# Shaping a minibinder for shikimate kinase

The target was a shikimate kinase from Planctomycetota, a member of the enzyme family that phosphorylates shikimate on the way to aromatic amino acids. The binding site combined hydrophobic helix surfaces, scattered charges and glycine-rich loops.

Target sequence: MASSCLALVGYRGTGKTTVAQYLARTLSWDWVDADVEIELAAGKSIAAIFADDGEKAFRDLEVEVVEQLLDRKDTIVALGGGAVLREETRKKLRTVQATVWLKASVETIEGRIFGDETTAGRRPNLTNAGGRNEIVTLLAERTPIYTECATLEVDTDSKAPAEIAEAILKKLGLAT

Starting binder, 72 residues in three helices: SRRAENEAFLRRYARRLVEDLMGDDPEADELFEVLMRYLRREIPDIEGYTEEELEERGSELIFKFFLFWLEH

A model of the two together, with the target as the first chain:
């Protein structure tokens, strides 16, 4: 039997925390945010960990914290968008009841980083830099990883968190 | 100096990006200072860069930092 743990993975702006709270309330479960737990373990913000100690140090801590969180029962675990990049985490996710990918379209993510095309014309240094193409490439490289590890994919564009949570409950057969 | 000039260039570039993404958000100043710490860590030999190289490397790091920020 799979653990009674649901993992939510998604980028900023997908409603991940609100969806987790809604699911927990509806199921009478707990919920936890992996980012909060990582910050408690490190004693500083995630941005500070990344800037001061580097990405590898952050990812190593993330794996350690997330593996402990995914052992909980009757719990919704909200994961950072990059948590699934580590194989250790992906293997652990196979033991939970479901891993839900809260998808935002690549276009929506690009808009959050680069702005719309009208604004981009007013930011030539941002649009002329090779960095934009690199970010788009990184996002595309991540798609197969999410697709492989997710039990369920939910498109979050133009949907309220309550609508997203109800869809998850229905598709997982957990509706009350 | 070359170092000071390159750091000033990078600081202006990073400040503009944070302002474009966050505007007058009270968290903007804190995120900017964290970004500058990250950039200093990632480009310790900044004086060895041409402006073109600095723009390319700086842009790569800044957008990578914001992708990381979007993860959380």
């Amino acid at each position: 039997m799979a653990s009674s743990c649901l993992a939510l993975v998604g980028y900023r702006g997908t409603g991940k925390t609100t969806v987790a709270q809604y699911l927990a309330r509806t199921l009478s479960w707990d919920w936890v945010d992996a980012d909060v737990e990582i910050e408690l373990a490190a004693g500083k913000s995630i941005a500070a960990i990344f800037a001061d100690d580097g990405e590898k140090a952050f990812r190593d801590l993330e794996v350690e914290v997330v593996e402990q969180l995914l052992d909980r029962k009757d719990t919704i675990v909200a994961l950072g968008g990059g948590a699934v990049l580590r194989e250790e985490t992906r293997k652990k996710l196979r033991t939970v009841q479901a891993t839900v990918w809260l998808k935002a379209s690549v276009e929506t993510i690009e808009g959050r980083i680069f702005g719309d095309e009208t604004t981009a014309g007013r930011r030539p240094n941002l649009t002329n830099a090779g960095g934009r193409n690199e970010i788009v490439t990184l996002l595309a490289e991540r798609t197969p990883i999410y697709t492989e590890c997710a039990t369920l994919e939910v498109d979050t564009d133009s949907k309220a968190p309550a609508e997203i949570a109800e869809a998850i409950l229905k598709k997982l057969g957990l509706a009350t | 100096s070359r170092r000071a000039e390159n750091e000033a260039f990078l600081r202006r570039y990073a400040r503009r990006l944070v302002e474009d993404l966050m505007g007058d958000d009270p968290e903007a100043d804190e995120l900017f200072e964290v970004l500058m710490r990250y950039l200093r860590r990632e480009i310790p030999d900044i004086e060895g860069y041409t402006e073109e190289e600095l723009e390319e490397r700086g842009s790569e790091l800044i957008f990578k930092f914001f992708l990381f920020w979007l993860e959380h």

All structures and outcomes here were predicted by a model rather than measured, and real binding may differ. Each variant was built on the running best and compared with it.

## L17->A/D20->A

In binder helix 1, L17 lay against target L126, and D20 formed a salt bridge with target R123. Replacing both gave a predicted gain, and the variant became the running best. A17 touched target P124, A20 had no steady partner, and binder S59 now reached L126. Smaller side chains may have let this region settle differently, though neither substitution was tested alone.

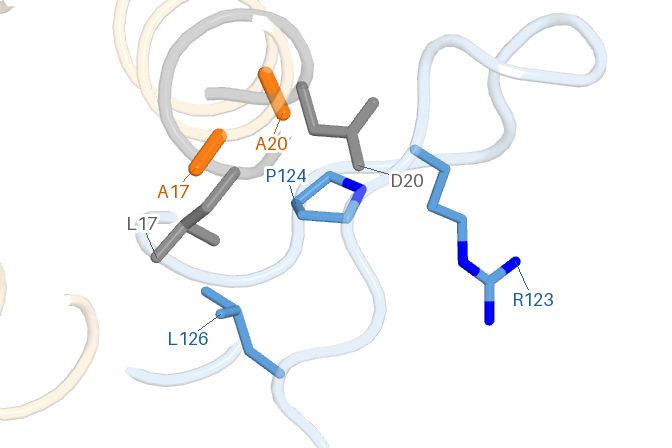
L17->A/D20->A near target R123, P124 and L126, with old side chains in gray, new ones in orange and target residues in blue. Here and below, any dashes link polar atoms that lie close in one sampled model; only those that persist from model to model count as bonds in the text.

## R16->E/A17->L/E42->I/E71->D

Binder R16 grazed target R122 and P124, A17 touched P124, and E42 had no steady contact. At the end of helix 3, E71 paired with target R59 and R142. The variant scored far below the running best. D71 kept those salt bridges, L17 met target L126, and E16 and I42 found no partner. Binder S59 lost L126, but the contacts did not explain so large a drop.

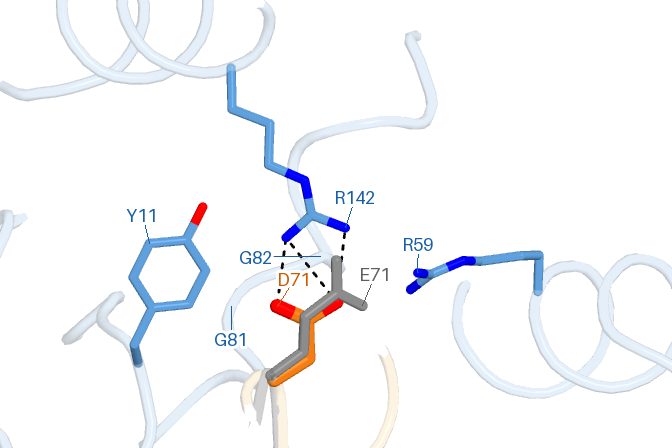
E71->D beside target Y11, R59, G81 and R142.

## R16->M/A17->L

Both positions faced target P124, binder R16 only lightly. Predicted binding was reduced. M16 rested on P124, but L17 had no steady contact, and binder S59 again lost target L126. Added hydrophobic bulk may have disturbed the fit that alanine allowed.

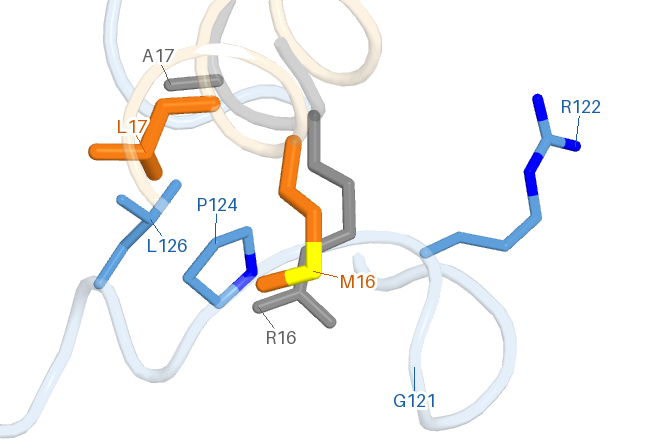
R16->M/A17->L near target R122, P124 and L126.

## R16->S/L21->Y

Binder R16 brushed target R122 and P124, and L21 brushed target R112 and I113. Predicted binding was essentially unchanged, so the running best stayed. S16 grazed P124, and Y21 settled against I113 while binder F66 lost I113 and target L126. One contact may simply have replaced another.

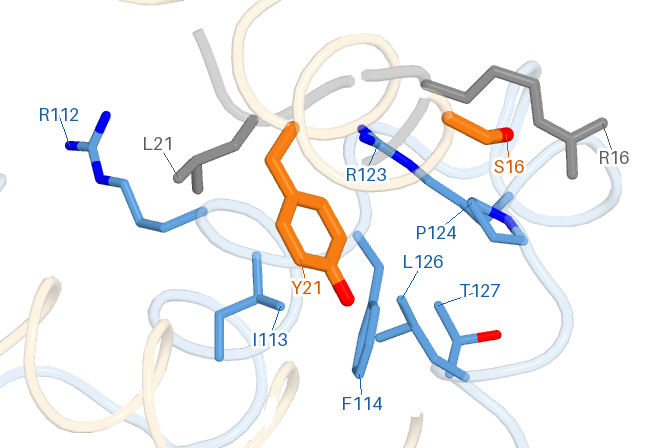
R16->S/L21->Y near target R112, I113 and P124.

## V34->L/F68->Y

V34 in binder helix 2 covered target A47 and A48, while F68 in helix 3 sat among target I46, F50 and F58. The result was a large predicted loss. L34 additionally reached target A51. Y68 hydrogen-bonded to target E55 and kept F50, but left I46 and F58. Its hydroxyl may have drawn the ring out of a hydrophobic pocket, although L34 could also have contributed.

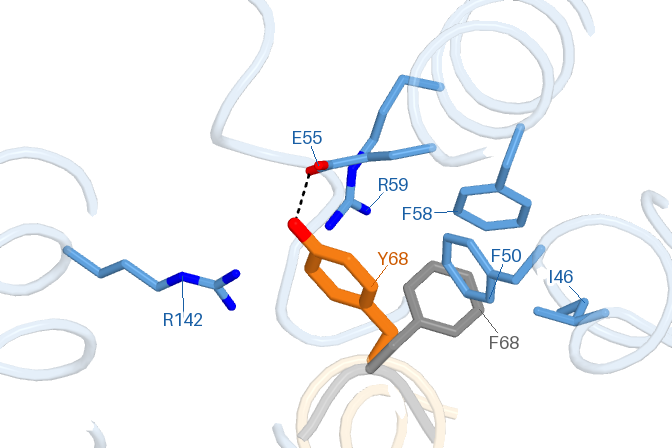
F68->Y among target I46, F50, E55 and F58.

## Y13->F/A17->Y

Binder Y13 hydrogen-bonded to the backbone of target N125, and A17 touched target P124. This pair scored far below the running best. F13, lacking the hydroxyl, made no steady contact, while Y17 took over target L126 from binder S59. The missing hydrogen bond and the bulky new ring were both plausible causes.

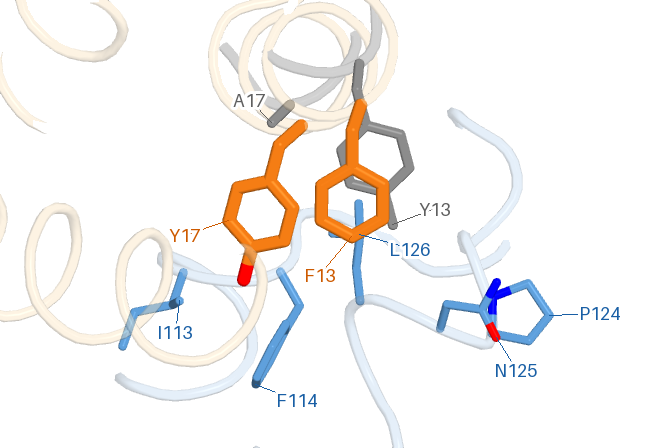
Y13->F/A17->Y near target P124, N125 and L126.

## A17->V/R41->M

Binder A17 rested on target P124, and R41 in helix 2 hydrogen-bonded to the backbone of target A51 and D52. A predicted loss followed. V17 touched both P124 and L126 of the target. M41 stayed against D52, but methionine cannot donate arginine's side-chain hydrogen bonds, which may have cost more than the added packing returned.

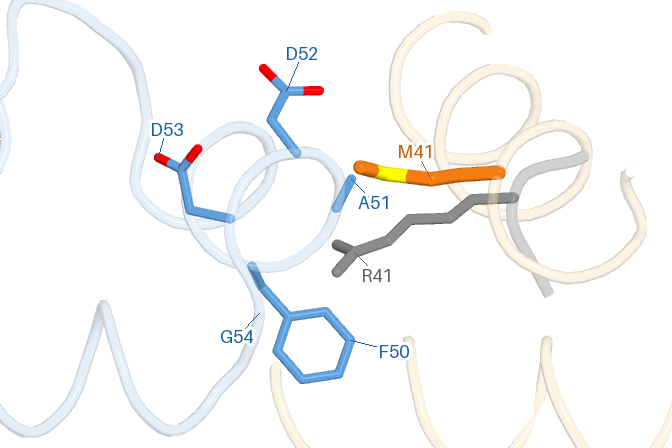
R41->M beside target A51, D52 and D53.

## A17->I/E19->S

Binder A17 contacted target P124, whereas E19 had no steady partner. The variant scored below the running best. S19 also stayed clear of the target, and I17 met target L126, which binder S59 lost. This again suggested a preference for a small residue at 17, though serine could also have weakened the helix.

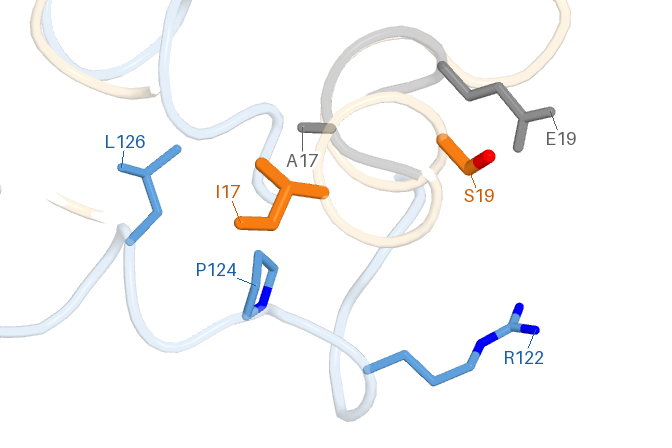
A17->I/E19->S near target R122, P124 and L126.

## E55->D/K64->F

In binder helix 3, E55 made no steady contact and K64 lay against target F50. Predicted binding was greatly reduced. D55 grazed target N125, and F64 kept F50 without gaining a partner. Binder E60 came close to the like-charged target E134, and A17 lost target P124, hinting at an unfavorable shift of the whole binder.

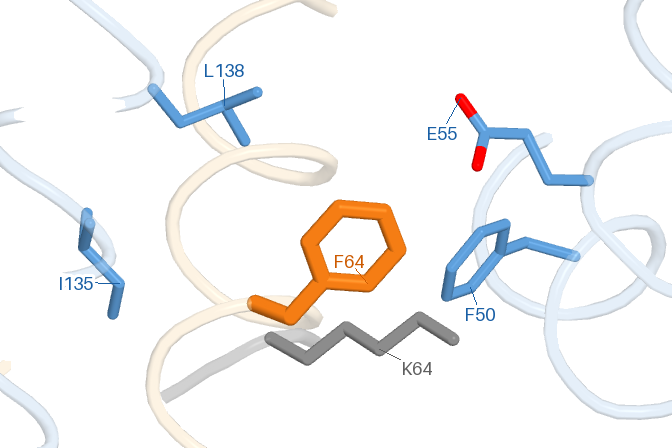
K64->F near target F50, E55 and L138.

## R16->E/S59->E/L70->Y/E71->Q

Binder R16 grazed target R122 and P124, and S59 contacted target N125 and L126. L70 lay against target R112 and I113, while E71 formed salt bridges with target R59 and R142. Predicted binding improved, and all four substitutions entered the running best.

E16 lightly touched target R123, E59 hydrogen-bonded to the backbone of L126, and Y70 to that of R112. Q71 gave up the salt bridges, touched target Y11 and L138, and bonded to R142 through its backbone. Binder H72 gained backbone hydrogen bonds to target R59 and G82. A neutral residue at 71 may have let the chain end seat better, but the credit could not be divided.

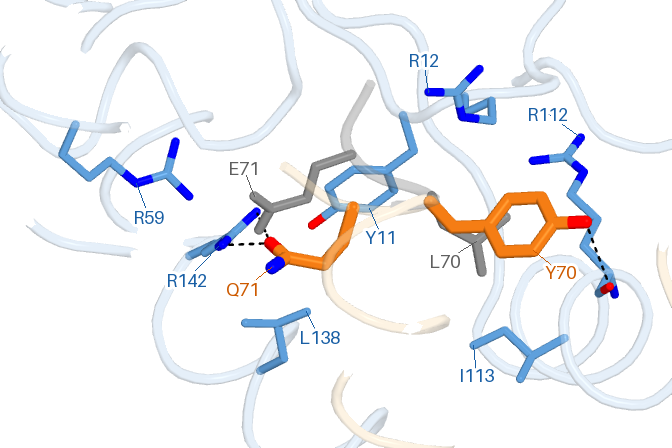
L70->Y/E71->Q among target Y11, R59, R112, I113, L138 and R142.

## Y70->L/Q71->E

Binder Y70 hydrogen-bonded to the backbone of target R112, and Q71 touched target Y11 and L138. Restoring the original residues brought a predicted loss. L70 kept the packing but lacked that hydrogen bond, and E71 left L138 while regaining salt bridges to target R59 and R142. At least one of Y70 and Q71 therefore seemed to matter.

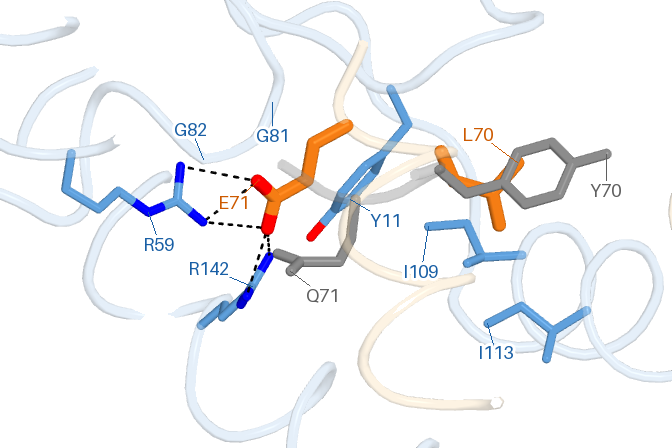
Y70->L/Q71->E near target Y11, R59, I113 and R142.

## A20->E/Y38->F/E59->T/Q71->E

Binder A20 touched target R123, and Y38 covered target F50 and A51. E59 engaged target N125 and L126, and Q71 met target Y11 and L138. The variant scored far below the running best. E20 moved to target P124, F38 kept its partners, T59 only brushed L126, and E71 re-formed its salt bridges. A looser hold on N125 and L126 was one possible cause among several.

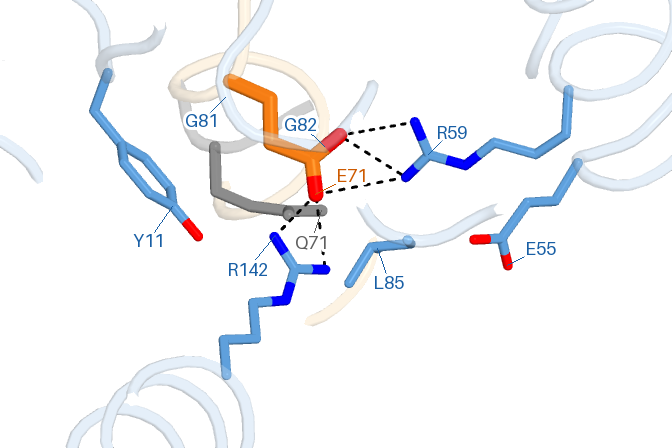
Q71->E beside target Y11, R59, G81 and R142.

## E59->S/Q71->E

Binder E59 hydrogen-bonded to the backbone of target L126, and Q71 lay against target Y11 and L138. Reverting both produced a large predicted loss. S59 merely grazed L126, and E71 again paired with target R59 and R142. Since Y70 was still present, tyrosine alone apparently could not sustain the earlier gain.

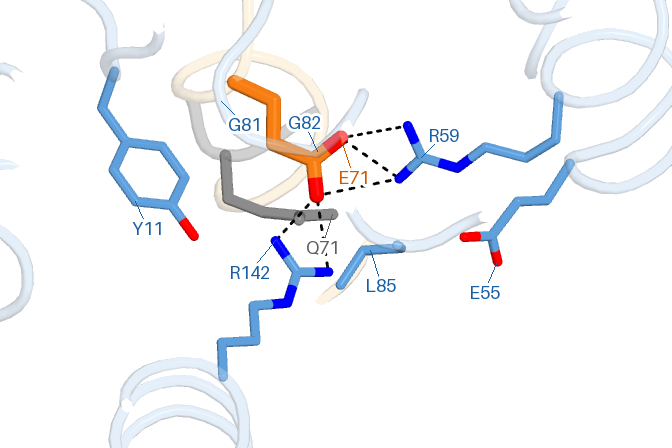
Q71->E near target Y11, R59, G82 and R142.

## V34->I/L67->K

Binder V34 covered target A47 and A48, and L67 in helix 3 touched target I113 and L138. The variant scored above the running best and replaced it. I34 kept the same partners, while K67 traded hydrophobic contacts for a salt bridge with target E134. Binder F63 and Y70 reached target A129 and G130, respectively. The new charge pair may have helped, though its effect was not separated from that of I34.

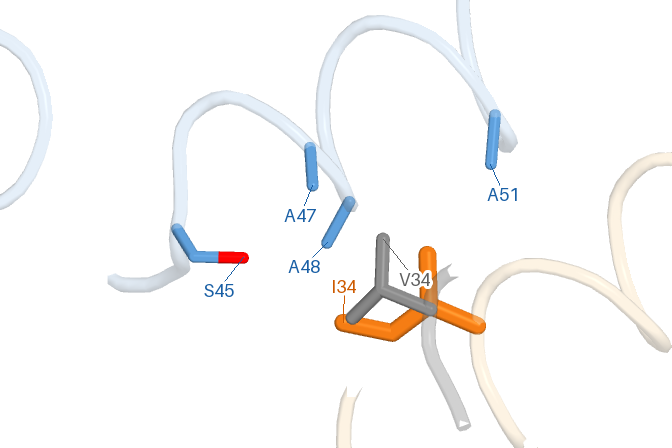
V34->I beside target S45, A47, A48 and A51.

## A17->V/I62->F/F66->W/Q71->E

Binder A17 now touched target L126, which I62 grazed. F66 brushed target A129, and Q71 met target Y11 and L138. Predicted binding was sharply reduced. V17 and F62 had no steady contacts, W66 reached target I135, and E71 exchanged its packing for salt bridges to target R59 and R142. Extra bulk or the restored charge could have been responsible.

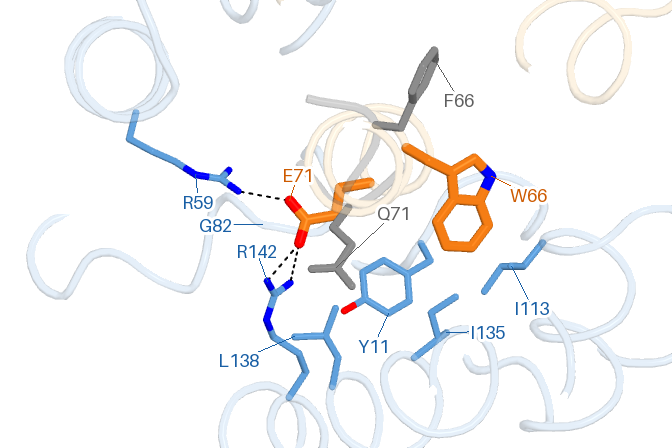
F66->W/Q71->E near target Y11, R59, I135 and R142.

## The final design

The best design overall carried R16->E/L17->A/D20->A/V34->I/S59->E/L67->K/L70->Y/E71->Q. It scored far above the start, with a confidently predicted interface.

Final sequence: SRRAENEAFLRRYAREAVEALMGDDPEADELFEILMRYLRREIPDIEGYTEEELEERGEELIFKFFKFWYQH

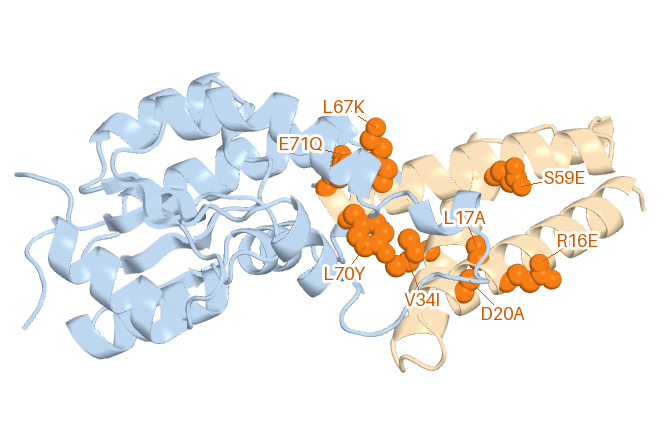
The final complex, with the target in pale blue, the binder in pale orange and side chains that differ from the start as orange spheres.

## What this target wants from a binder

The predictions favored a hydrophobic core centered on target F50, with binder F68 reaching I46 and F58 as well, and Y38, K64 and F65 alongside. Binder I34 covered target A47 and A48, and F63 and Y70 met the stretch around target A129.

Around that core, the favored design placed polar side chains at specific partners. Binder R37 and R41 held target D52 and the neighboring backbone, K67 paired with target E134, E16 with target R123, and E59 bonded to target N125. At the chain end, neutral Q71 lay against target Y11 and L138, and H72 bonded to target D35 and G82.

The predictions disfavored variants with anything larger than alanine at binder position 17, and those that restored glutamate at 71, despite its salt bridges. Tyrosine at 68, phenylalanine at 13 or 64, methionine at 41, and serine or threonine in place of E59 also accompanied predicted losses. Because substitutions always came in groups, these are tendencies rather than isolated effects.